Biochemist: Which surface does this nanobody cover on RtxC, the protein-lysine myristoyltransferase of Kingella kingae?

Target: MDKFSELGSIAWLWTNSELHQNWPLSLFSTNVIPAIETQQYVLLVRDGMPIAYCSWARLNLETEVKYINDVTSLKLEDWQSGDRYWFIDWIAPFGDSYLLTKHMRKLFSDGLFRAIRVDAGSPNGKISEFYGRNVDAKLAMQSFEQYQKELMNALSQQDNFIISTSK

Starting nanobody: QVQLVESGGGLVQPGGSLRLSCVASGFTFGTSVNDIMGWFRQAPGKEREGLSRIWLGFENVTSYSDSVKGRFTISRDNAKNTVYLQMNSLKPEDTAVYYCARRSSNLGGPPIYTYWGQGTQVTVSS

A model of the two together, with the target as the first chain:
Amino acid sequence: MDKFSELGSIAWLWTNSELHQNWPLSLFSTNVIPAIETQQYVLLVRDGMPIAYCSWARLNLETEVKYINDVTSLKLEDWQSGDRYWFIDWIAPFGDSYLLTKHMRKLFSDGLFRAIRVDAGSPNGKISEFYGRNVDAKLAMQSFEQYQKELMNALSQQDNFIISTSK
Amino acid sequence: QVQLVESGGGLVQPGGSLRLSCVASGFTFGTSVNDIMGWFRQAPGKEREGLSRIWLGFENVTSYSDSVKGRFTISRDNAKNTVYLQMNSLKPEDTAVYYCARRSSNLGGPPIYTYWGQGTQVTVSS
Repeated sequence: MDKFSELGSIAWLWTNSELHQNWPLSLFSTNVIPAIETQQYVLLVRDGMPIAYCSWARLNLETEVKYINDVTSLKLEDWQSGDRYWFIDWIAPFGDSYLLTKHMRKLFSDGLFRAIRVDAGSPNGKISEFYGRNVDAKLAMQSFEQYQKELMNALSQQDNFIISTSK
Repeated sequence: QVQLVESGGGLVQPGGSLRLSCVASGFTFGTSVNDIMGWFRQAPGKEREGLSRIWLGFENVTSYSDSVKGRFTISRDNAKNTVYLQMNSLKPEDTAVYYCARRSSNLGGPPIYTYWGQGTQVTVSS
């Protein structure tokens, strides 16, 4: 599938997503173009129709701090900055999220992922943690605890207080 | 409607202590990684200065400017929807109007402090 057909398929899924349909078009370019350029995405199709899409970035700690502070901040070079995996998009608007989950758990059976999960109608995000089917649950929990400690320490080390007001 | 109300300002001697409170309404503490509150101050003729931040979505994540590190402590009480600033070893140069502020949790926009209290005066003099 050429990249324009892939863009069209992903745009179709975005327009059918309650979360994404009200986002400006510039966010589509920011979130989707890097996924295609890095080939860090999966697109599921059934009977010629796109049904699910996800993408991921591989971040270093500094970029992870940037992403936590602003989920729109990642640039193309950030998507392969390290080995801390984050889902960037996860779209299954027709009820096929379980198929995407099965696919990703098989593809990254030894992997550890995080995501900022956002519900439609809520501006608040929470961190969700995922691990592949071959990963020992205790080791996964220890790894995510270490990631959280490193992130919390990096956030606490920020000392620039740039004041921005709404005008 | 997010509202922030500061209290606890006043006149205090050099070396003294004061505790500021910021009562928040219109949102629930600790439900988002982007839920950040901070304390700021502004002395007459000077620019507003950031003092401390607390990330409400994490346990025990705070930061301080160098001017107050070691003297000031930010904390919170989720049950009261309140953030505090404990100020110890106060100096005359700490005299200012103190503000609490909440950063917008709009995931699609820049991280700016959009909600501000009216401020409370702190005066340090003998």

Structural biologist: The modelled site spans helices, strands and loops, including the C-terminal tail. Every structure and binding verdict here is computed, not measured. Numbering is sequential along each chain, without an antibody scheme. Each round changes the best design so far, which only a better one replaces.

Biochemist: What about the binder's serine 32 to tyrosine, arginine 53 to serine and tyrosine 113 to serine?

Structural biologist: The starting nanobody has no reliable placement, so its contacts are unknown. The prediction stays equally poor.

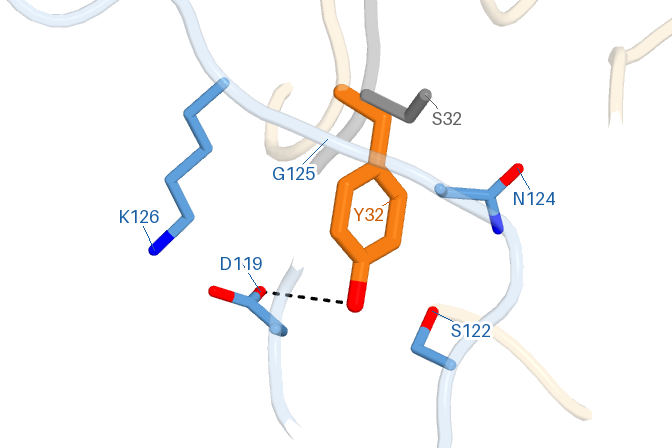
Serine 32 to tyrosine appears near target Asn124 and Gly125, with the old side chain gray, the new orange and the target blue. Throughout, dashed lines are the polar contacts of just the one model drawn; the text goes by what most predictions agree on, which may be fewer bonds.

Biochemist: Arginine 53 to tyrosine and tryptophan 55 to valine?

Structural biologist: Neither CDR2 residue has known partners yet. Predicted binding is just as poor, and placement remains uncertain.

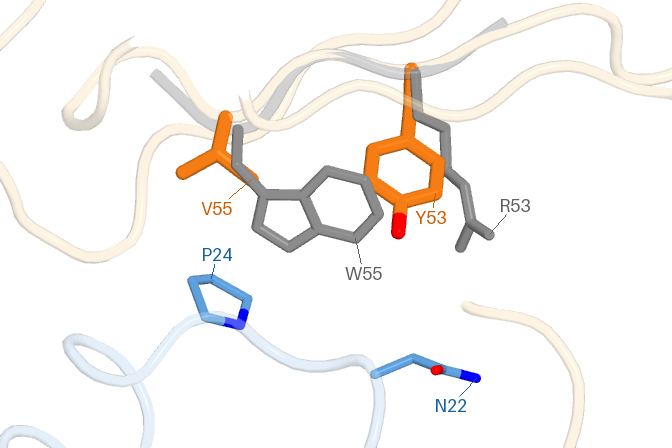
Arginine 53 to tyrosine and tryptophan 55 to valine appear with target Asn22 and Pro24.

Biochemist: In CDR3, serine 105 to asparagine and isoleucine 112 to threonine?

Structural biologist: Their original contacts are likewise unknown. The pair comes out ahead in the prediction and is kept. Asn105 grazes target Pro123, and Thr112 rests against target Ser164. Threonine may suit that polar tail, but either change could be responsible.

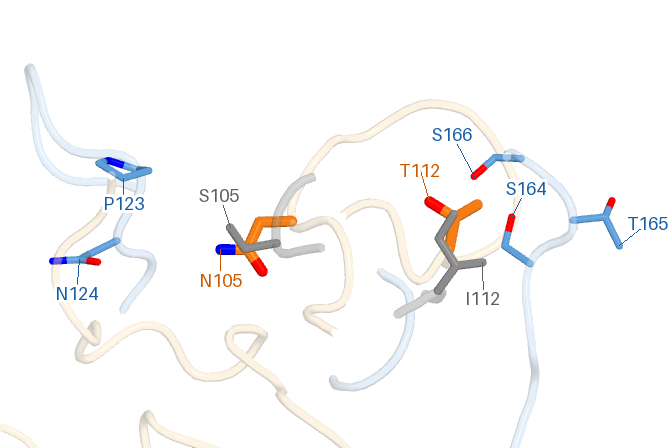
Serine 105 to asparagine and isoleucine 112 to threonine appear with target Pro123 and Ser164.

Biochemist: Serine 32 to aspartate, isoleucine 36 to valine and glycine 109 to threonine?

Structural biologist: Ser32 meets target Asn124 and hydrogen-bonds to the Gly125 backbone, Ile36 brushes target Asn69, and Gly109's backbone bonds to target Thr72. The trio is predicted to boost binding and carries forward. Asp32 keeps its neighbours, Val36 lacks steady contact, and Thr109 skims target Asp70 and Thr72, leaving the gain unexplained.

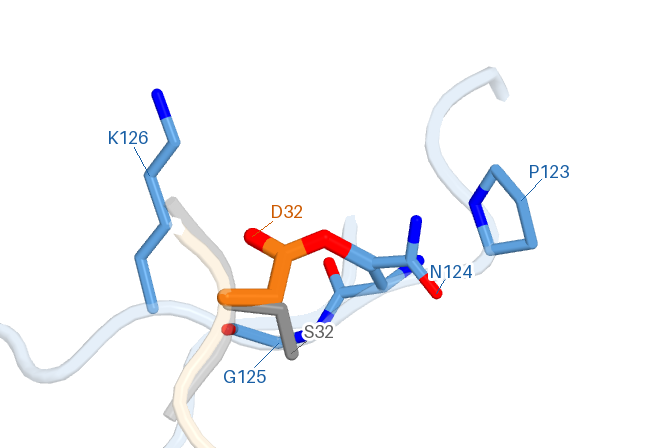
Serine 32 to aspartate is shown beside target Asn124 and Gly125.

Biochemist: Phenylalanine 58 to glutamine and glutamate 59 to isoleucine?

Structural biologist: Phe58 lies against the target's helical Leu151, Met152 and Leu155, while Glu59 grazes that methionine. Predicted binding holds level. Gln58 hydrogen-bonds to target Ile127 and Gln148, and Ile59 covers target Ile68, Leu151 and Leu155, perhaps replacing the ring's hydrophobic contact.

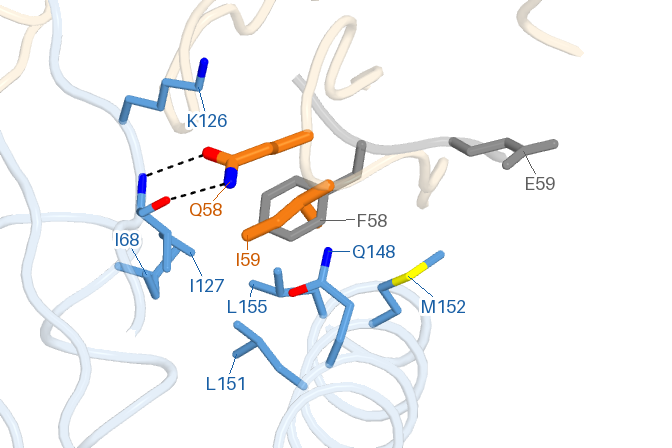
Phenylalanine 58 to glutamine and glutamate 59 to isoleucine appear with target Ile127, Leu151 and Leu155.

Biochemist: In CDR1, valine 33 to isoleucine?

Structural biologist: Val33 nestles among target Ile68, Ile116 and Ile127, bonding backbone to backbone with Gly125. The prediction hardly moves. Ile33 keeps that bond and meets target Lys126 and Ile127, apparently just trading contacts.

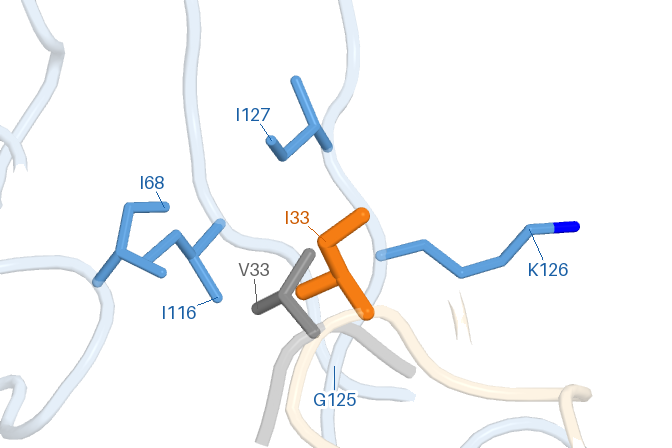
Valine 33 to isoleucine is drawn with target Gly125 and Ile127.

Biochemist: That change plus tryptophan 55 to phenylalanine and threonine 109 to arginine?

Structural biologist: Trp55 hydrogen-bonds to target Asn69 and leans on Leu155; Thr109 makes only glancing contact. The predicted result is a tie. Ile33 retains valine's partners, Phe55 touches both of tryptophan's, and Arg109 finds no steady one. Another aromatic ring seems acceptable at 55.

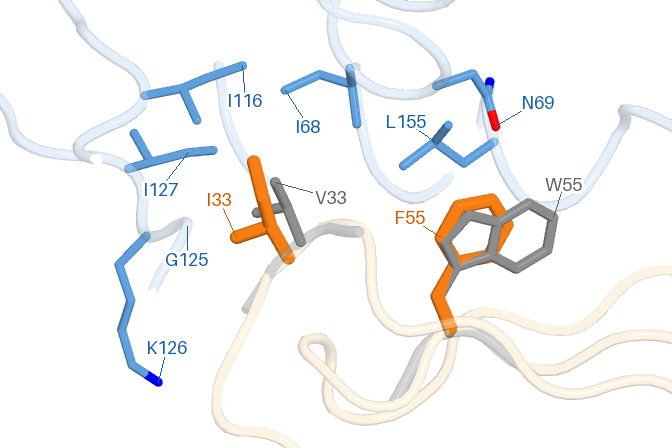
Valine 33 to isoleucine and tryptophan 55 to phenylalanine appear with target Asn69, Ile127 and Leu155.

Biochemist: Valine 61 to isoleucine and arginine 103 to histidine?

Structural biologist: Val61 touches target Met152 and Leu155; Arg103 hydrogen-bonds to target Asn69. This comes out far behind in the prediction, without dependable placement. Histidine may be too short, or isoleucine may crowd the helix.

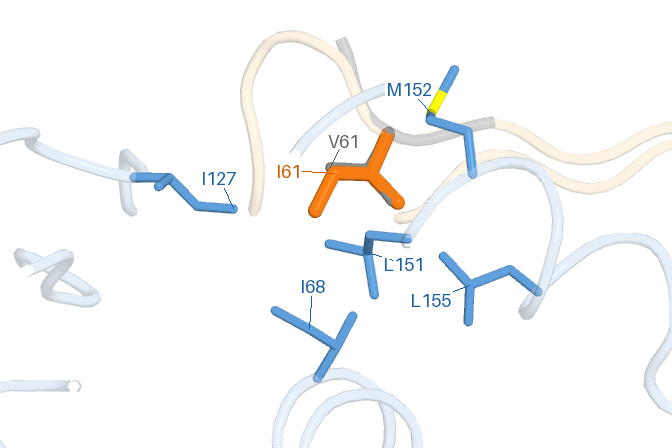
Valine 61 to isoleucine is shown with target Met152 and Leu155.

Biochemist: Valine 33 to asparagine and threonine 62 to tyrosine?

Structural biologist: Val33 occupies the target's isoleucine cluster, and Thr62's backbone bonds to target Ser156. These changes are predicted to diminish binding sharply, and placement becomes uncertain. Burying a polar amide could be costly, as could tyrosine's bulk.

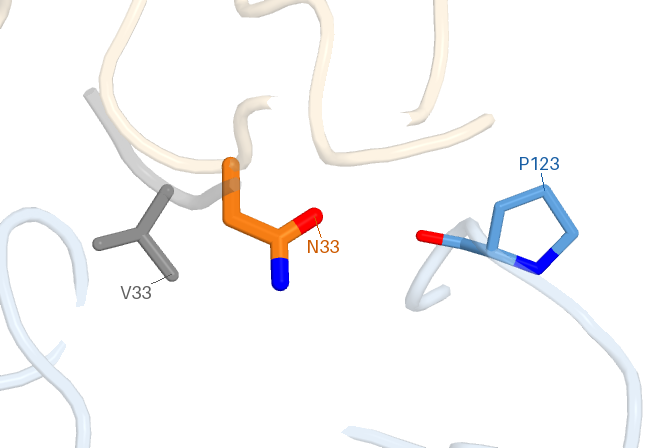
Valine 33 to asparagine is drawn with target Pro123.

Biochemist: Aspartate 32 to serine and threonine 109 to glycine?

Structural biologist: Asp32 adjoins target Asn124 and Gly125; Thr109 skims target Asp70 and Thr72. Reverting both leaves predicted binding similar. The restored residues touch lightly, while binder Gly30 gains backbone bonds to target residues 123 through 125. Neither aspartate nor threonine seems essential here.

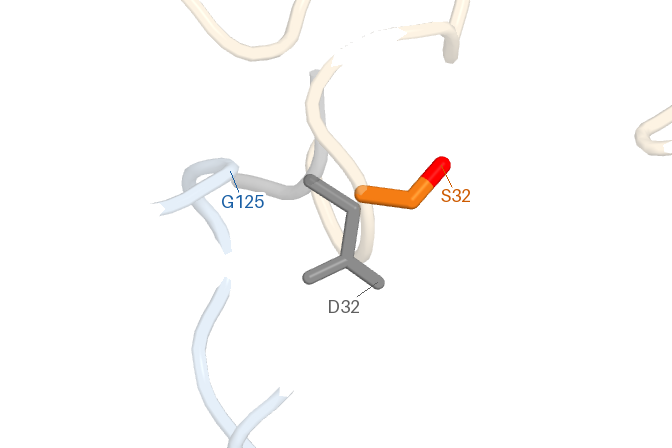
Aspartate 32 to serine appears beside target Gly125.

Biochemist: Aspartate 32 to glutamine, valine 33 to tryptophan and asparagine 34 to leucine?

Structural biologist: The first two border target Gly125, and Asn34 brushes target Ile68. This round finishes about even in the prediction. Gln32 bonds to the target backbone, Trp33 reaches target Gln148, and Leu34 meets target Ile116. Hydrogen bonds lost elsewhere may offset these additions.

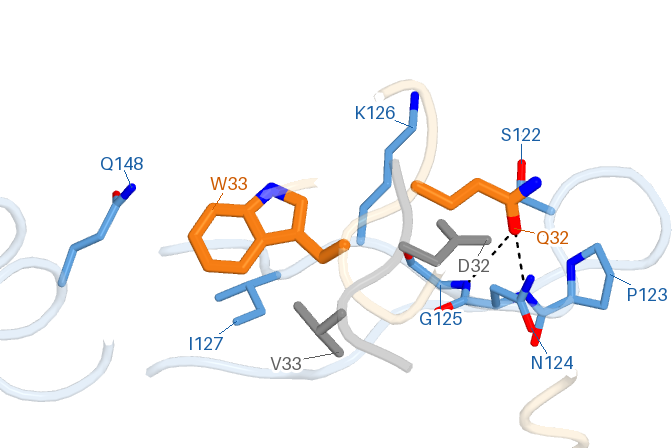
Aspartate 32 to glutamine and valine 33 to tryptophan appear with target Asn124 and Gln148.

Biochemist: Arginine 53 to histidine, valine 61 to tyrosine and leucine 107 to isoleucine?

Structural biologist: Arg53 bonds to the target backbone at Gln158 and Asn160 and lies against Phe161. Val61 meets the helix, and Leu107 touches target Trp23. The variant falls far behind in the prediction, with no trustworthy placement. Losing arginine's reach or enlarging residue 61 might explain it; no change is isolated.

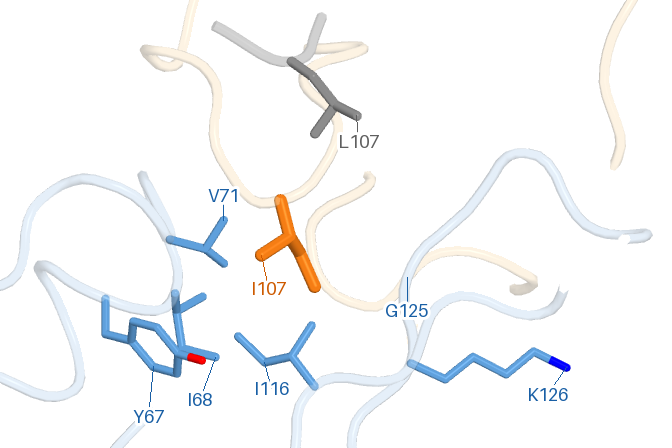
Leucine 107 to isoleucine is shown with target Ile68 and Val71.

Biochemist: Glycine 108 to serine and tyrosine 113 to tryptophan?

Structural biologist: Gly108 grazes target Leu27 and Thr72, and Tyr113 grazes target Ile162 and Ser164. The prediction puts this pair ahead, so both stay. Ser108 takes over target Trp23 as Leu107 shifts to target Val71; Trp113 only brushes the tail. Better CDR3 seating is a possible reason.

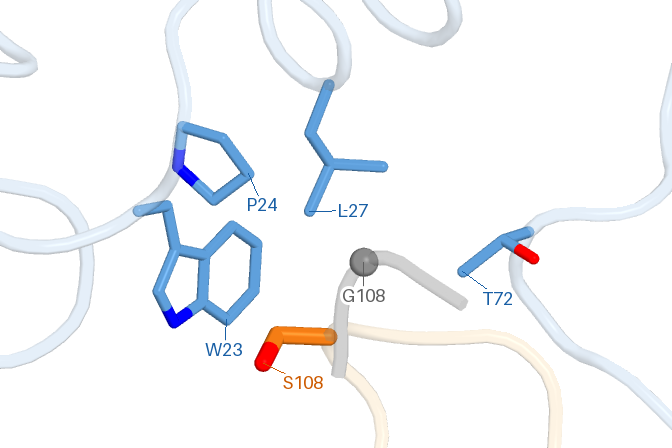
Glycine 108 to serine is drawn near target Trp23 and Leu27.

Biochemist: Threonine 31 to aspartate and asparagine 34 to leucine?

Structural biologist: Thr31 lightly contacts target Gly125 and Lys126; Asn34 skims target Ile68 and Asn69. Together the changes are predicted to boost binding and are retained. Asp31 meets target Lys126, and Leu34 settles against target Val71 and Ile116. Charge complementarity and hydrophobic burial could each contribute.

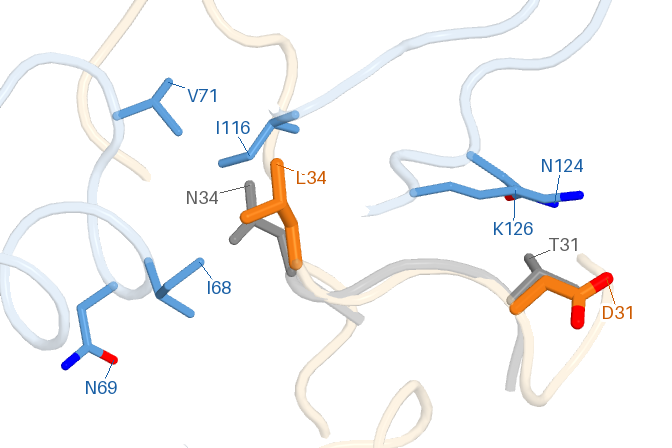
Threonine 31 to aspartate and asparagine 34 to leucine appear with target Val71, Ile116 and Lys126.

Biochemist: Threonine 109 to glutamine?

Structural biologist: Thr109 still skims target Asp70 and Thr72. Predicted binding is essentially unchanged. Glutamine touches them just as lightly, suggesting a peripheral position.

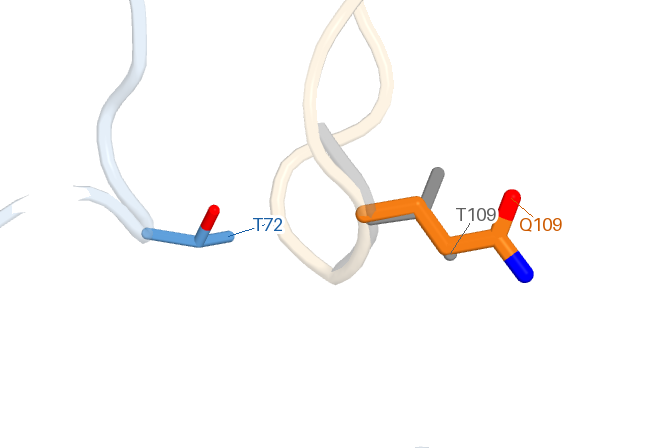
Threonine 109 to glutamine is shown beside target Thr72.

Biochemist: Aspartate 32 to tyrosine and tryptophan 55 to asparagine?

Structural biologist: Asp32 now bonds to target Gly125's backbone, and Trp55 rests on target Leu155. This comes out behind in the prediction. Tyr32 reaches target Lys126 but lacks that bond, while Asn55 merely grazes target Ile68. Either the lost bond or the missing ring could matter.

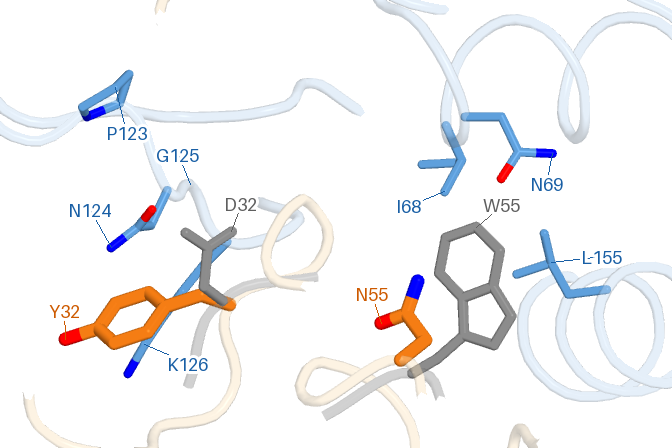
Aspartate 32 to tyrosine and tryptophan 55 to asparagine appear with target Ile68, Gly125 and Leu155.

Biochemist: Tryptophan 55 to tyrosine?

Structural biologist: Trp55 covers target Leu155 but no longer bonds to Asn69. This single change is predicted to boost binding and is kept. Tyr55 preserves the leucine contact and hydrogen-bonds to target Asn69 and Gln158, so a ring bearing a hydroxyl probably suits this partly polar spot.

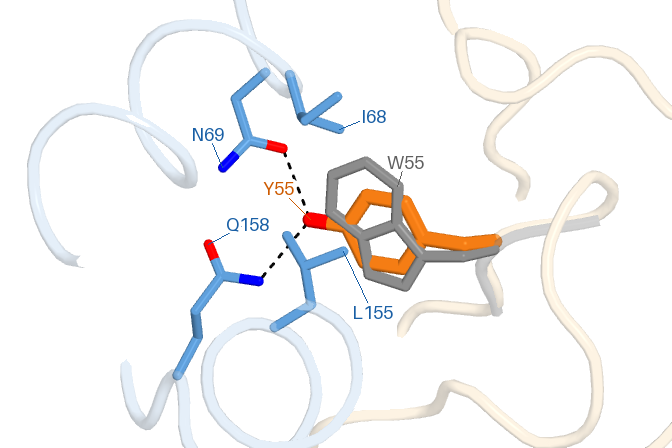
Tryptophan 55 to tyrosine is drawn with target Asn69, Leu155 and Gln158.

Biochemist: Which design is best overall?

Structural biologist: That one, far ahead of the start in the prediction, with a confidently modelled interface: QVQLVESGGGLVQPGGSLRLSCVASGFTFGDDVLDVMGWFRQAPGKEREGLSRIYLGFENVTSYSDSVKGRFTISRDNAKNTVYLQMNSLKPEDTAVYYCARRSNNLSTPPTWTYWGQGTQVTVSS

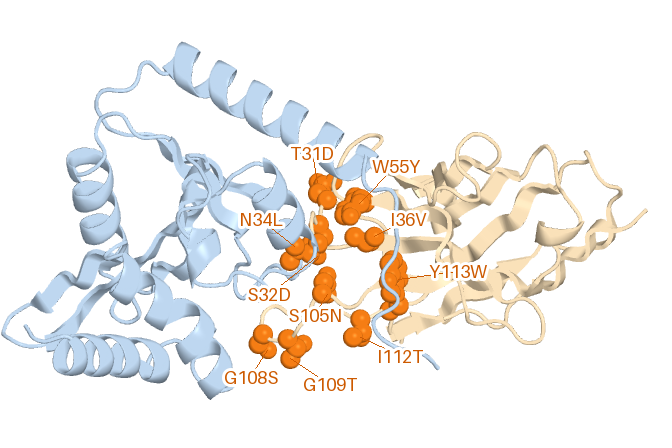
The whole complex shows the target pale blue, the binder pale orange and side chains differing from the start as orange spheres.

Biochemist: What does this target want from a binder?

Structural biologist: The predictions favor hydrophobic side chains at binder positions 33 and 34, against target Ile127, Val71 and Ile116, with backbone bonding to Gly125. Binder Phe58 and Val61 cover the helix around target Leu155, and Tyr55, the clearest individual gain, combines a ring with hydrogen bonds. Binder Arg53 and Arg103 supply long donors for target Asn160's backbone and Asn69. Binder Leu107 and Ser108 meet target Trp23, while framework Phe40 and Arg48 hold target Ile163.

Positions 32 and 109 appear more tolerant. Though the evidence comes from combined changes, the predictions argue against replacing Arg53 or Arg103 with histidine, enlarging residue 61, or putting a small polar side chain at 33 or 55.